# Nanobody variants against a helical face of BamC

An arginine projects from a helix of the target, the outer membrane protein assembly factor BamC of Kangiella koreensis, and a run of aromatic side chains from a 124-residue nanobody gathers around it. All structures and changes in binding described here are predictions, not measurements.

Target sequence: CSWFSAKDGTEDIDDRYMKSQQDLELQVPPNVKQIEVQDRYRVPEGVIITNRNAKGKALSLDPPQLLLVGGDGVREDSEQSHPTVWVRHQDTPFMNYVSRFMMQKNIPVISSTEKQISSDWISDEDEDIFSQYIGSYNLDGQRHKVTLEIIGQNANEVAVQARNTQSQRLVDDKWVTMNTSKTVASQFLNAFLGFYDTERTKEARERILEEGTINVSLGTNSQGQIALIAERDLIAIWEHLPSVLEDLNLSVSDRDQSAGIYYFNVKEPETGFWAWLWGNDETNAKVDMEPGDYQIHLAATTYGVSMTFKDEEGNLLDSNLVTKIYPEFAASFKSRGK

Starting nanobody: QVQLVESGGGLVQAGGSLRLSCAASGFTFSNYIMAWFRRAPGKEREFVAAISWSGHTTFYTDSVKGRFTISRDHAKNTVSLQMNSLRPEDTAVYYCAADSYGYYFNTPSHYDYWGQGTRVTVSA

In silico complex, binder last:
Amino acid sequence: CSWFSAKDGTEDIDDRYMKSQQDLELQVPPNVKQIEVQDRYRVPEGVIITNRNAKGKALSLDPPQLLLVGGDGVREDSEQSHPTVWVRHQDTPFMNYVSRFMMQKNIPVISSTEKQISSDWISDEDEDIFSQYIGSYNLDGQRHKVTLEIIGQNANEVAVQARNTQSQRLVDDKWVTMNTSKTVASQFLNAFLGFYDTERTKEARERILEEGTINVSLGTNSQGQIALIAERDLIAIWEHLPSVLEDLNLSVSDRDQSAGIYYFNVKEPETGFWAWLWGNDETNAKVDMEPGDYQIHLAATTYGVSMTFKDEEGNLLDSNLVTKIYPEFAASFKSRGK
Amino acid sequence: QVQLVESGGGLVQAGGSLRLSCAASGFTFSNYIMAWFRRAPGKEREFVAAISWSGHTTFYTDSVKGRFTISRDHAKNTVSLQMNSLRPEDTAVYYCAADSYGYYFNTPSHYDYWGQGTRVTVSA
Repeated sequence: CSWFSAKDGTEDIDDRYMKSQQDLELQVPPNVKQIEVQDRYRVPEGVIITNRNAKGKALSLDPPQLLLVGGDGVREDSEQSHPTVWVRHQDTPFMNYVSRFMMQKNIPVISSTEKQISSDWISDEDEDIFSQYIGSYNLDGQRHKVTLEIIGQNANEVAVQARNTQSQRLVDDKWVTMNTSKTVASQFLNAFLGFYDTERTKEARERILEEGTINVSLGTNSQGQIALIAERDLIAIWEHLPSVLEDLNLSVSDRDQSAGIYYFNVKEPETGFWAWLWGNDETNAKVDMEPGDYQIHLAATTYGVSMTFKDEEGNLLDSNLVTKIYPEFAASFKSRGK
Repeated sequence: QVQLVESGGGLVQAGGSLRLSCAASGFTFSNYIMAWFRRAPGKEREFVAAISWSGHTTFYTDSVKGRFTISRDHAKNTVSLQMNSLRPEDTAVYYCAADSYGYYFNTPSHYDYWGQGTRVTVSA
């Protein structure tokens, strides 16, 4: 089975090679006290795409491809000139998944480094190549070269960018150069993201089944909001959450299983000599939260369950607060499921 | 019964070349990825090269990139490793391996079938 929480697995030499990741410079601050939350991928207005009198057809081709992956642990970086997404990841070197994708899909490779893998020609004419899933619209009589590259990394996320570097079309039995395409790059990126998501889901399920522990990481939900990500199914997290809250001296005040919501209370701390004498300070909340009522919204994801924290009125908690309480929640969850 | 039989090993001077071959039988060759691993004296088995089902995708460990070339021949059911510019640190027993799943292509414990190995010695 695969256990990815320890980066220094020493099974073979390629695991040693993972230590050279020091060359992957983070483009965001290395600490996580301000986790960057970008807008969810937005679908462009379909009216523009379907208007026969609209100029240019390039704007109409991008949005459907990116929607195939969804937003679970994946967020678009719209400020890049090429299709780019930030993907939740913090254990095994990310490029191992790109290499596995290329091998599994029989994609021809002309170069490979620790930060980048470039394909040779991908066309519809090779029956052994998974090219019909990677942009069949653009491979009918066409061939393309694409590159996947890590362009940034922080503690919990990796930015992966796809570029279509060369394109040709078949004219009279001759390959003629054509303009490269963000659509081809997006299709290729989406194919990789689908593969990555499937494999991470399998690995998470195997880890849960083998060890019975519940691993929780800091990340984002499908709406791009800060959340705790548990690598277990929704029913398991639902059943364990009351015990986790109790471990942290937080009181469940209500729950709504059909909506996936737990309501809990943080009580006023008891302090001073008399609280110490009677042992009442030992029942104070074990997390740094203001007293009051809160909500945890659970949603199933392909990687497990997202847990989004909200105040009594349903407003998102500040990312700094969620980051502060995360270690205590993660530690309590880790002791469960055994 | 499944067999992978390596050949082509031997003694060679540094800077020289060898071509290893692995003859496969007992399974549908085109359904398997093929790989070469090596084990130097006193060390664990390490990944050298892998090649996809069709032969279109190859990967190499960094220390052999540009010097070694993996290839496969579906008509002969063989996989080959052309080793150029050999160095003393390439001295090892070289193993041919096959895997039907191909996901963990650089990890020895995930391979279905193994050859007996062929010894390569590179003298200074």

Numbering is sequential along each chain and follows no antibody scheme. The arginine is target R100, and its partners are Y103, Y104 and F105 of the binder's CDR3. Beside them, CDR2 covers target M102, M103 and the loop from N106 to P108. Each variant is a single replacement in the incumbent, the best design so far.

## Y103W

The predicted consequence of Y103W is a loss of binding. Binder Y103 hydrogen-bonds to target R100 and lies against R100, Q104, F195 and E199. The tryptophan variant cannot be placed reliably, so any explanation is an inference: the larger ring may fit this space poorly, and it lacks the tyrosine hydroxyl. The starting design remains the incumbent.

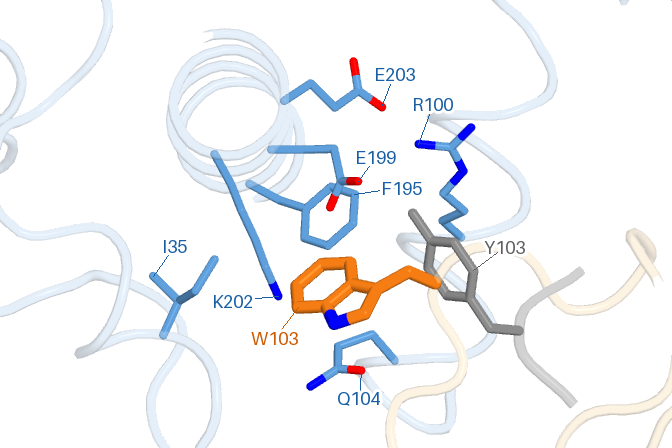
Y103W among target R100, Q104, F195 and E199, with the old side chain gray, the new one orange and target residues blue. Here and below, any dashes link polar atoms that lie close in one sampled model; the text goes by what most predictions agree on, which may be fewer bonds.

## H56R

With H56R, the binder is predicted to hold the target more tightly. In CDR2, the histidine rests against target P108 and D126. In a shifted pose, arginine keeps the P108 contact, leans on target N106 and forms a salt bridge with D126. A long, positive side chain plausibly suits a loop surface with a carboxylate beside it. H56R is carried forward.

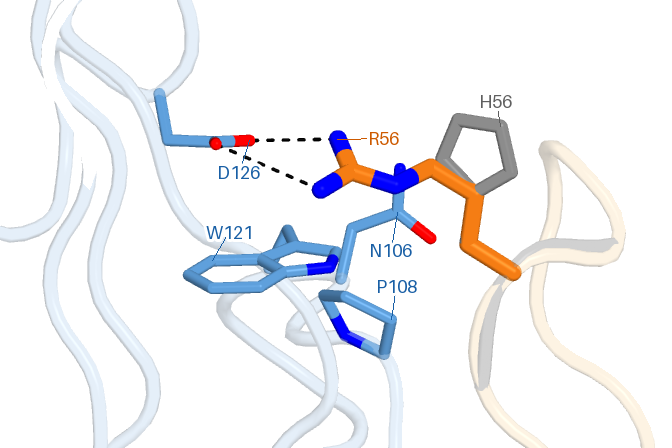
H56R near target N106, P108 and D126, with the old binder overlaid on the new pose.

## F105W

F105W likely makes a far poorer binder than the incumbent, according to the prediction. Binder F105 sits on the helix against target S99, R100 and M103, whereas the tryptophan variant finds no dependable pose. This patch may have room for a phenyl ring but not for a bulkier indole. F105 stays.

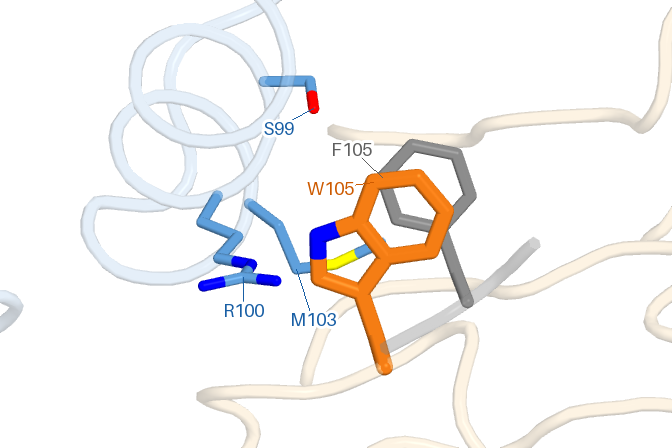
F105W beside target S99, R100 and M103.

## Y104N

With Y104N, predicted binding weakens. In the incumbent, Y104 lies against target R100 and hydrogen-bonds to E203. Asparagine keeps only the R100 contact. The pose shifts, adding contacts with target P30, N31 and D126, but binder Y101 and G102 lose their backbone hydrogen bonds to target Q104, and binder Y103 loses its bond to R100. The tyrosine may therefore help to position its neighbours in CDR3, and it is retained.

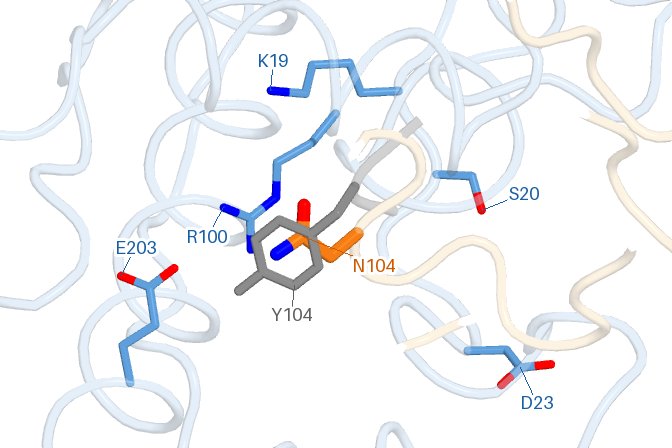
Y104N with target R100, E203, K19 and D23.

## H110Q

Relative to the incumbent, H110Q greatly weakens the modelled association. Binder H110, in CDR3, has no persistent contact with the target, and the glutamine variant yields no trustworthy pose. The contacts do not explain this loss, and the replacement is dropped.

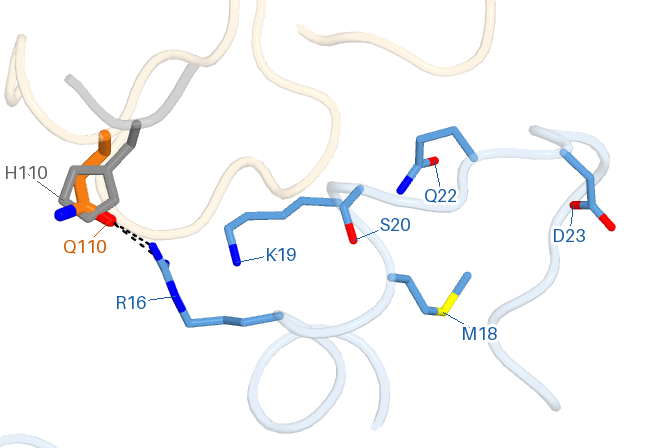
H110Q near target R16, M18, K19 and D23.

## H110Y

For H110Y, the computed effect on complex formation is a large loss. An aromatic replacement fares much like the amide, leaving the binder without a reliable placement. Again there is no lost histidine contact to account for it. The incumbent is unchanged.

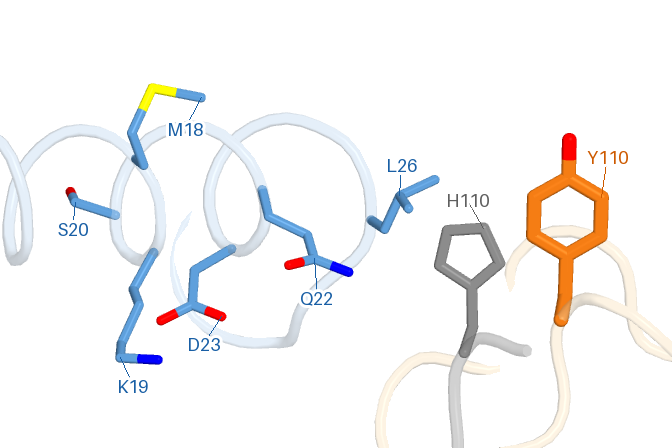
H110Y near target K19, Q22, D23 and L26.

## H110R

With H110R, the modelled binder appears to grip the target more tightly. The pose shifts, yet neither histidine nor arginine holds a lasting target contact at this stage. Since glutamine and tyrosine are neutral, a full positive charge may be what helps, though the contacts here do not establish that. H110R joins H56R in the incumbent.

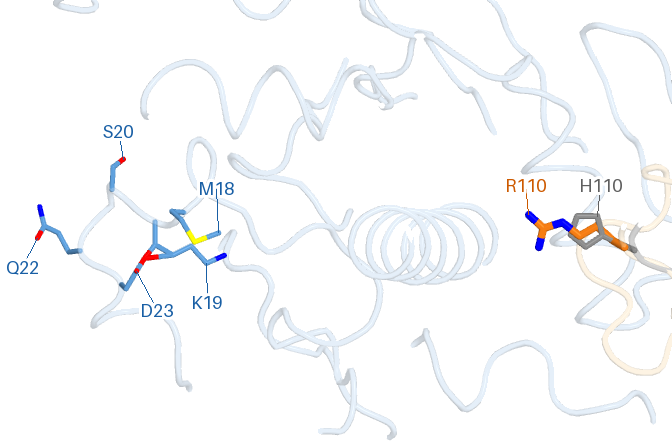
H110R near target M18, K19, Q22 and D23.

## Y104G

Y104G is predicted to give a far poorer binder than the incumbent. Removing the ring removes its contact with target R100. The binder adopts a different pose, in which the glycine backbone hydrogen-bonds to the backbones of target D15 and R16. As with asparagine, losing the ring may unseat CDR3, and glycine's flexibility could add to the cost. Y104 stays.

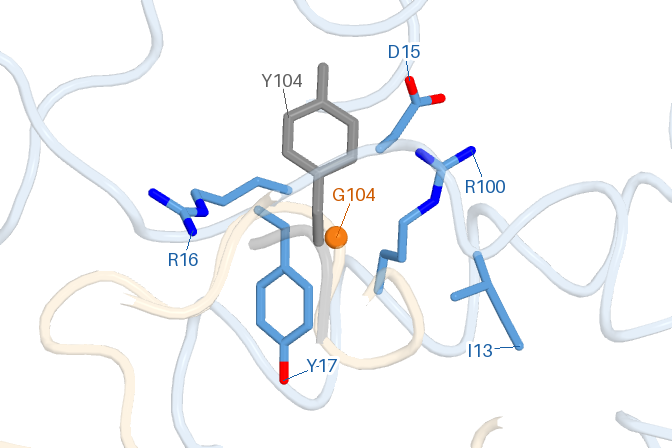
Y104G with target D15, R16 and R100, the old binder superimposed on the new pose.

## T57M

With T57M, predicted binding weakens sharply. Binder T57, in CDR2, nestles against target M102, M103 and I107 and hydrogen-bonds to the I107 backbone. Methionine is longer and has no hydroxyl, so it probably cannot reproduce that close, partly polar fit, although its pose is too uncertain to confirm this. T57 is kept.

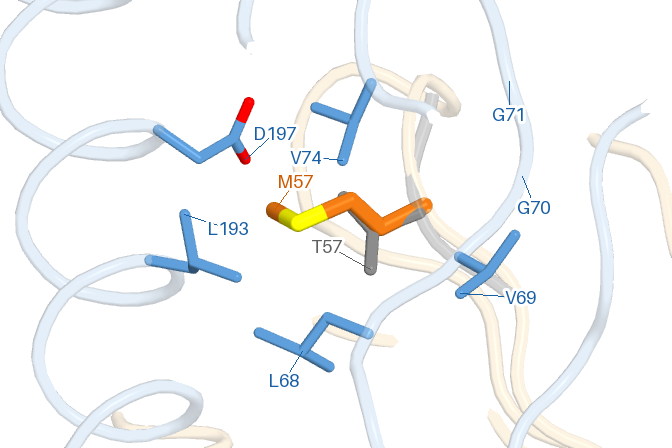
T57M with target L68, V69, L193 and D197, the old binder overlaid on the new pose.

## N106Q

Relative to the incumbent, N106Q in the binder's CDR3 leaves the predicted association about the same. Both amides only graze target N96. Elsewhere, binder N31 picks up contacts with target Y17, and binder W53 with target R16, to no evident benefit. Extra length alone seems to offer little, and the replacement is not adopted.

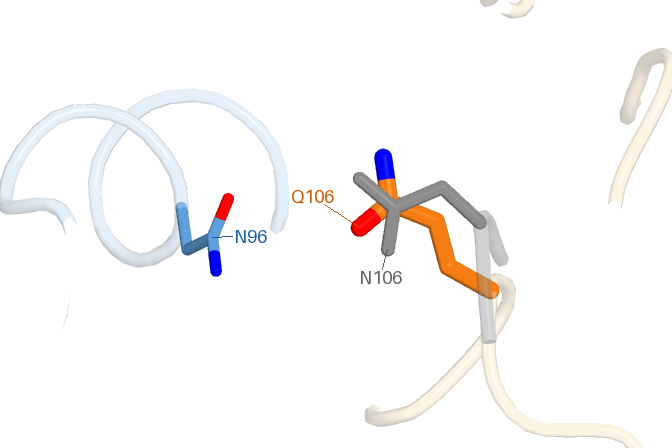
Binder N106Q beside target N96.

## N106D

The computed consequence of binder N106D is a gain in binding. Where asparagine only brushes target N96, aspartate forms a salt bridge with target R100. The two side chains are nearly the same size, and neutral glutamine makes little difference, which points to charge as the cause.

The pose also shifts. Binder Y101 gains packing and a hydrogen bond with target E199, and binder Y104 settles against target E203. In exchange, binder T57 leaves target M102, and binder G102 loses its backbone bond to target Q104. N106D is carried forward.

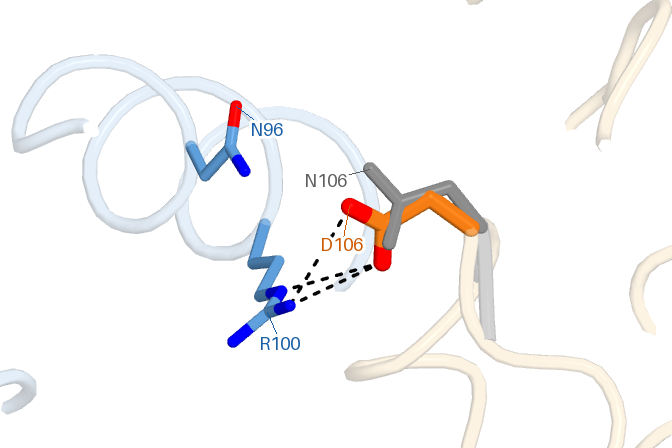
Binder N106D with target N96 and R100, the old binder superimposed on the new pose.

## Y104M

With Y104M, the binder is expected to bind far less tightly. The incumbent's tyrosine lies against target R100 and E203 and hydrogen-bonds to the latter, while methionine retains only R100. In the shifted pose, binder Y101 loses its hydrogen bonds to target Q104 and E199. New contacts with target L26 and P29, and a salt bridge from binder D99 to target K19, apparently do not compensate. A flexible hydrophobic chain seems no substitute for a ring tipped with a hydroxyl, and Y104 remains.

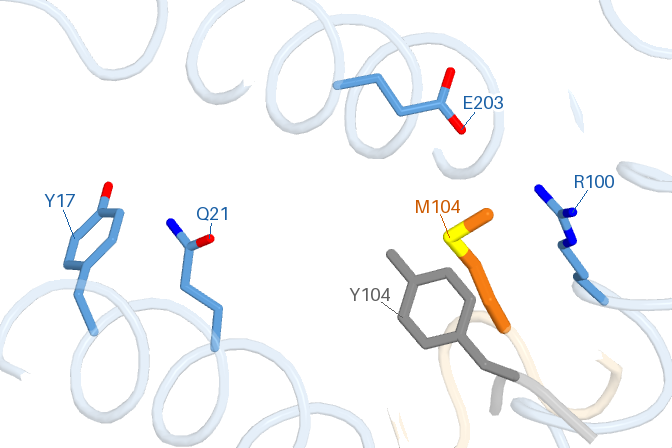
Y104M among target Y17, Q21, R100 and E203.

## R56L

R56L yields what is predicted to be a much poorer binder than the incumbent. Leucine still touches target P108, but gives up arginine's salt bridge to D126, its contact with target N106 and its hydrogen bond to that residue's backbone. The pose shifts, with binder T57 and Y103 gaining contacts while F59 and Y101 lose some. Taken with the histidine comparison, this suggests that the position rewards reach and positive charge beyond simple packing. R56 stays.

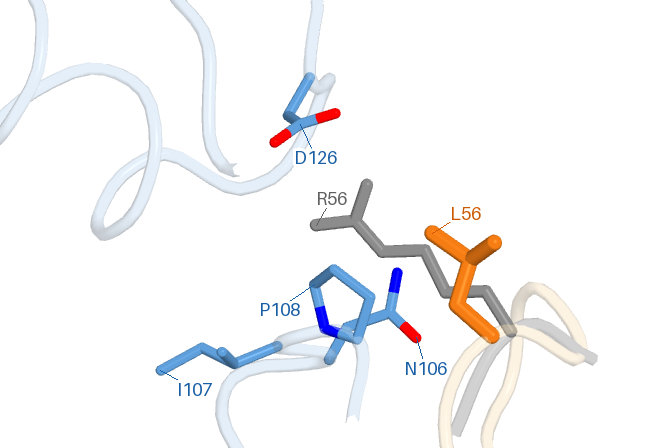
R56L beside target N106, I107, P108 and D126.

## F105L

With F105L, computed binding falls steeply. Phenylalanine covers target S99, R100 and M103, while the leucine variant has no well-defined placement. Since both a larger aromatic and a smaller aliphatic side chain fare badly, the patch probably favors the particular size and flatness of a phenyl ring. F105 is retained.

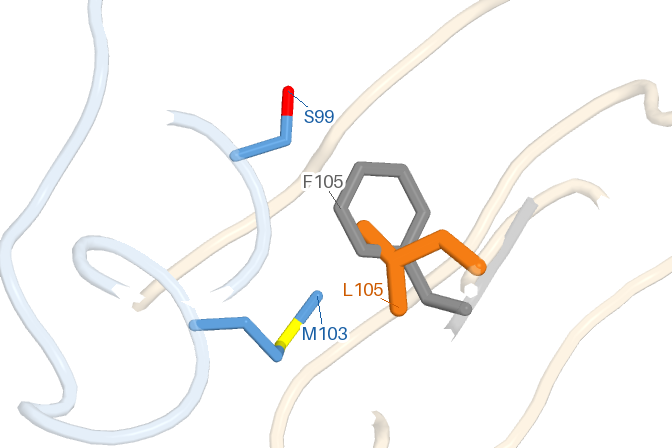
F105L with target S99 and M103, the old binder overlaid on the new pose.

## H56R/N106D/H110R

The best design overall carries H56R/N106D/H110R. It is predicted to bind far better than the start, and its interface is modelled with confidence.

Final nanobody: QVQLVESGGGLVQAGGSLRLSCAASGFTFSNYIMAWFRRAPGKEREFVAAISWSGRTTFYTDSVKGRFTISRDHAKNTVSLQMNSLRPEDTAVYYCAADSYGYYFDTPSRYDYWGQGTRVTVSA

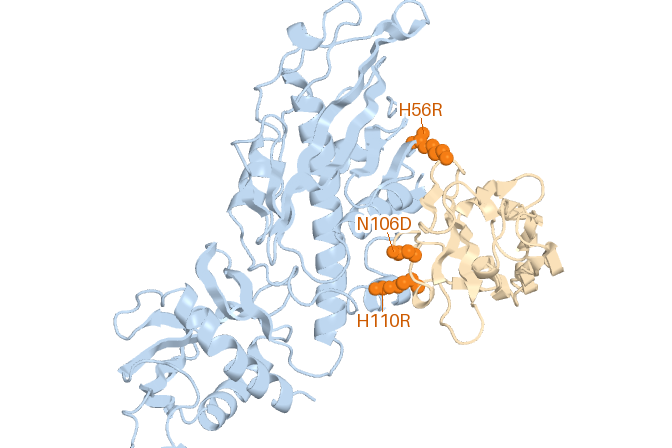
The whole final complex, with the target pale blue, the binder pale orange and the H56R/N106D/H110R side chains as orange spheres.

## What this target wants

The predictions favor an aromatic core in CDR3, with binder Y103, Y104 and F105 around target R100. Binder Y101 extends this surface to target Q104, E199 and K202. In CDR2 they favor a small hydroxyl-bearing side chain at position 57, bonded to the backbone of target I107. Binder F59 covers target M102 and M103, and binder S52 and S54 hydrogen-bond to target N106, but these positions, like Y101, are untested.

Around that core, the predictions favor complementary charges: arginine at binder position 56 for target D126, aspartate at 106 for target R100, and arginine at 110. In the final model R110 forms a salt bridge with target E206, though that pairing is not steady when the arginine first appears.

The predictions argue against enlarging binder positions 103 or 105 to tryptophan, trading the rings at 104 or 105 for non-aromatic side chains, placing leucine at 56 or methionine at 57, and using glutamine or tyrosine at 110. New contacts with the target's N-terminal region are no sign of progress in themselves, since none of the variants that gain them improves predicted binding.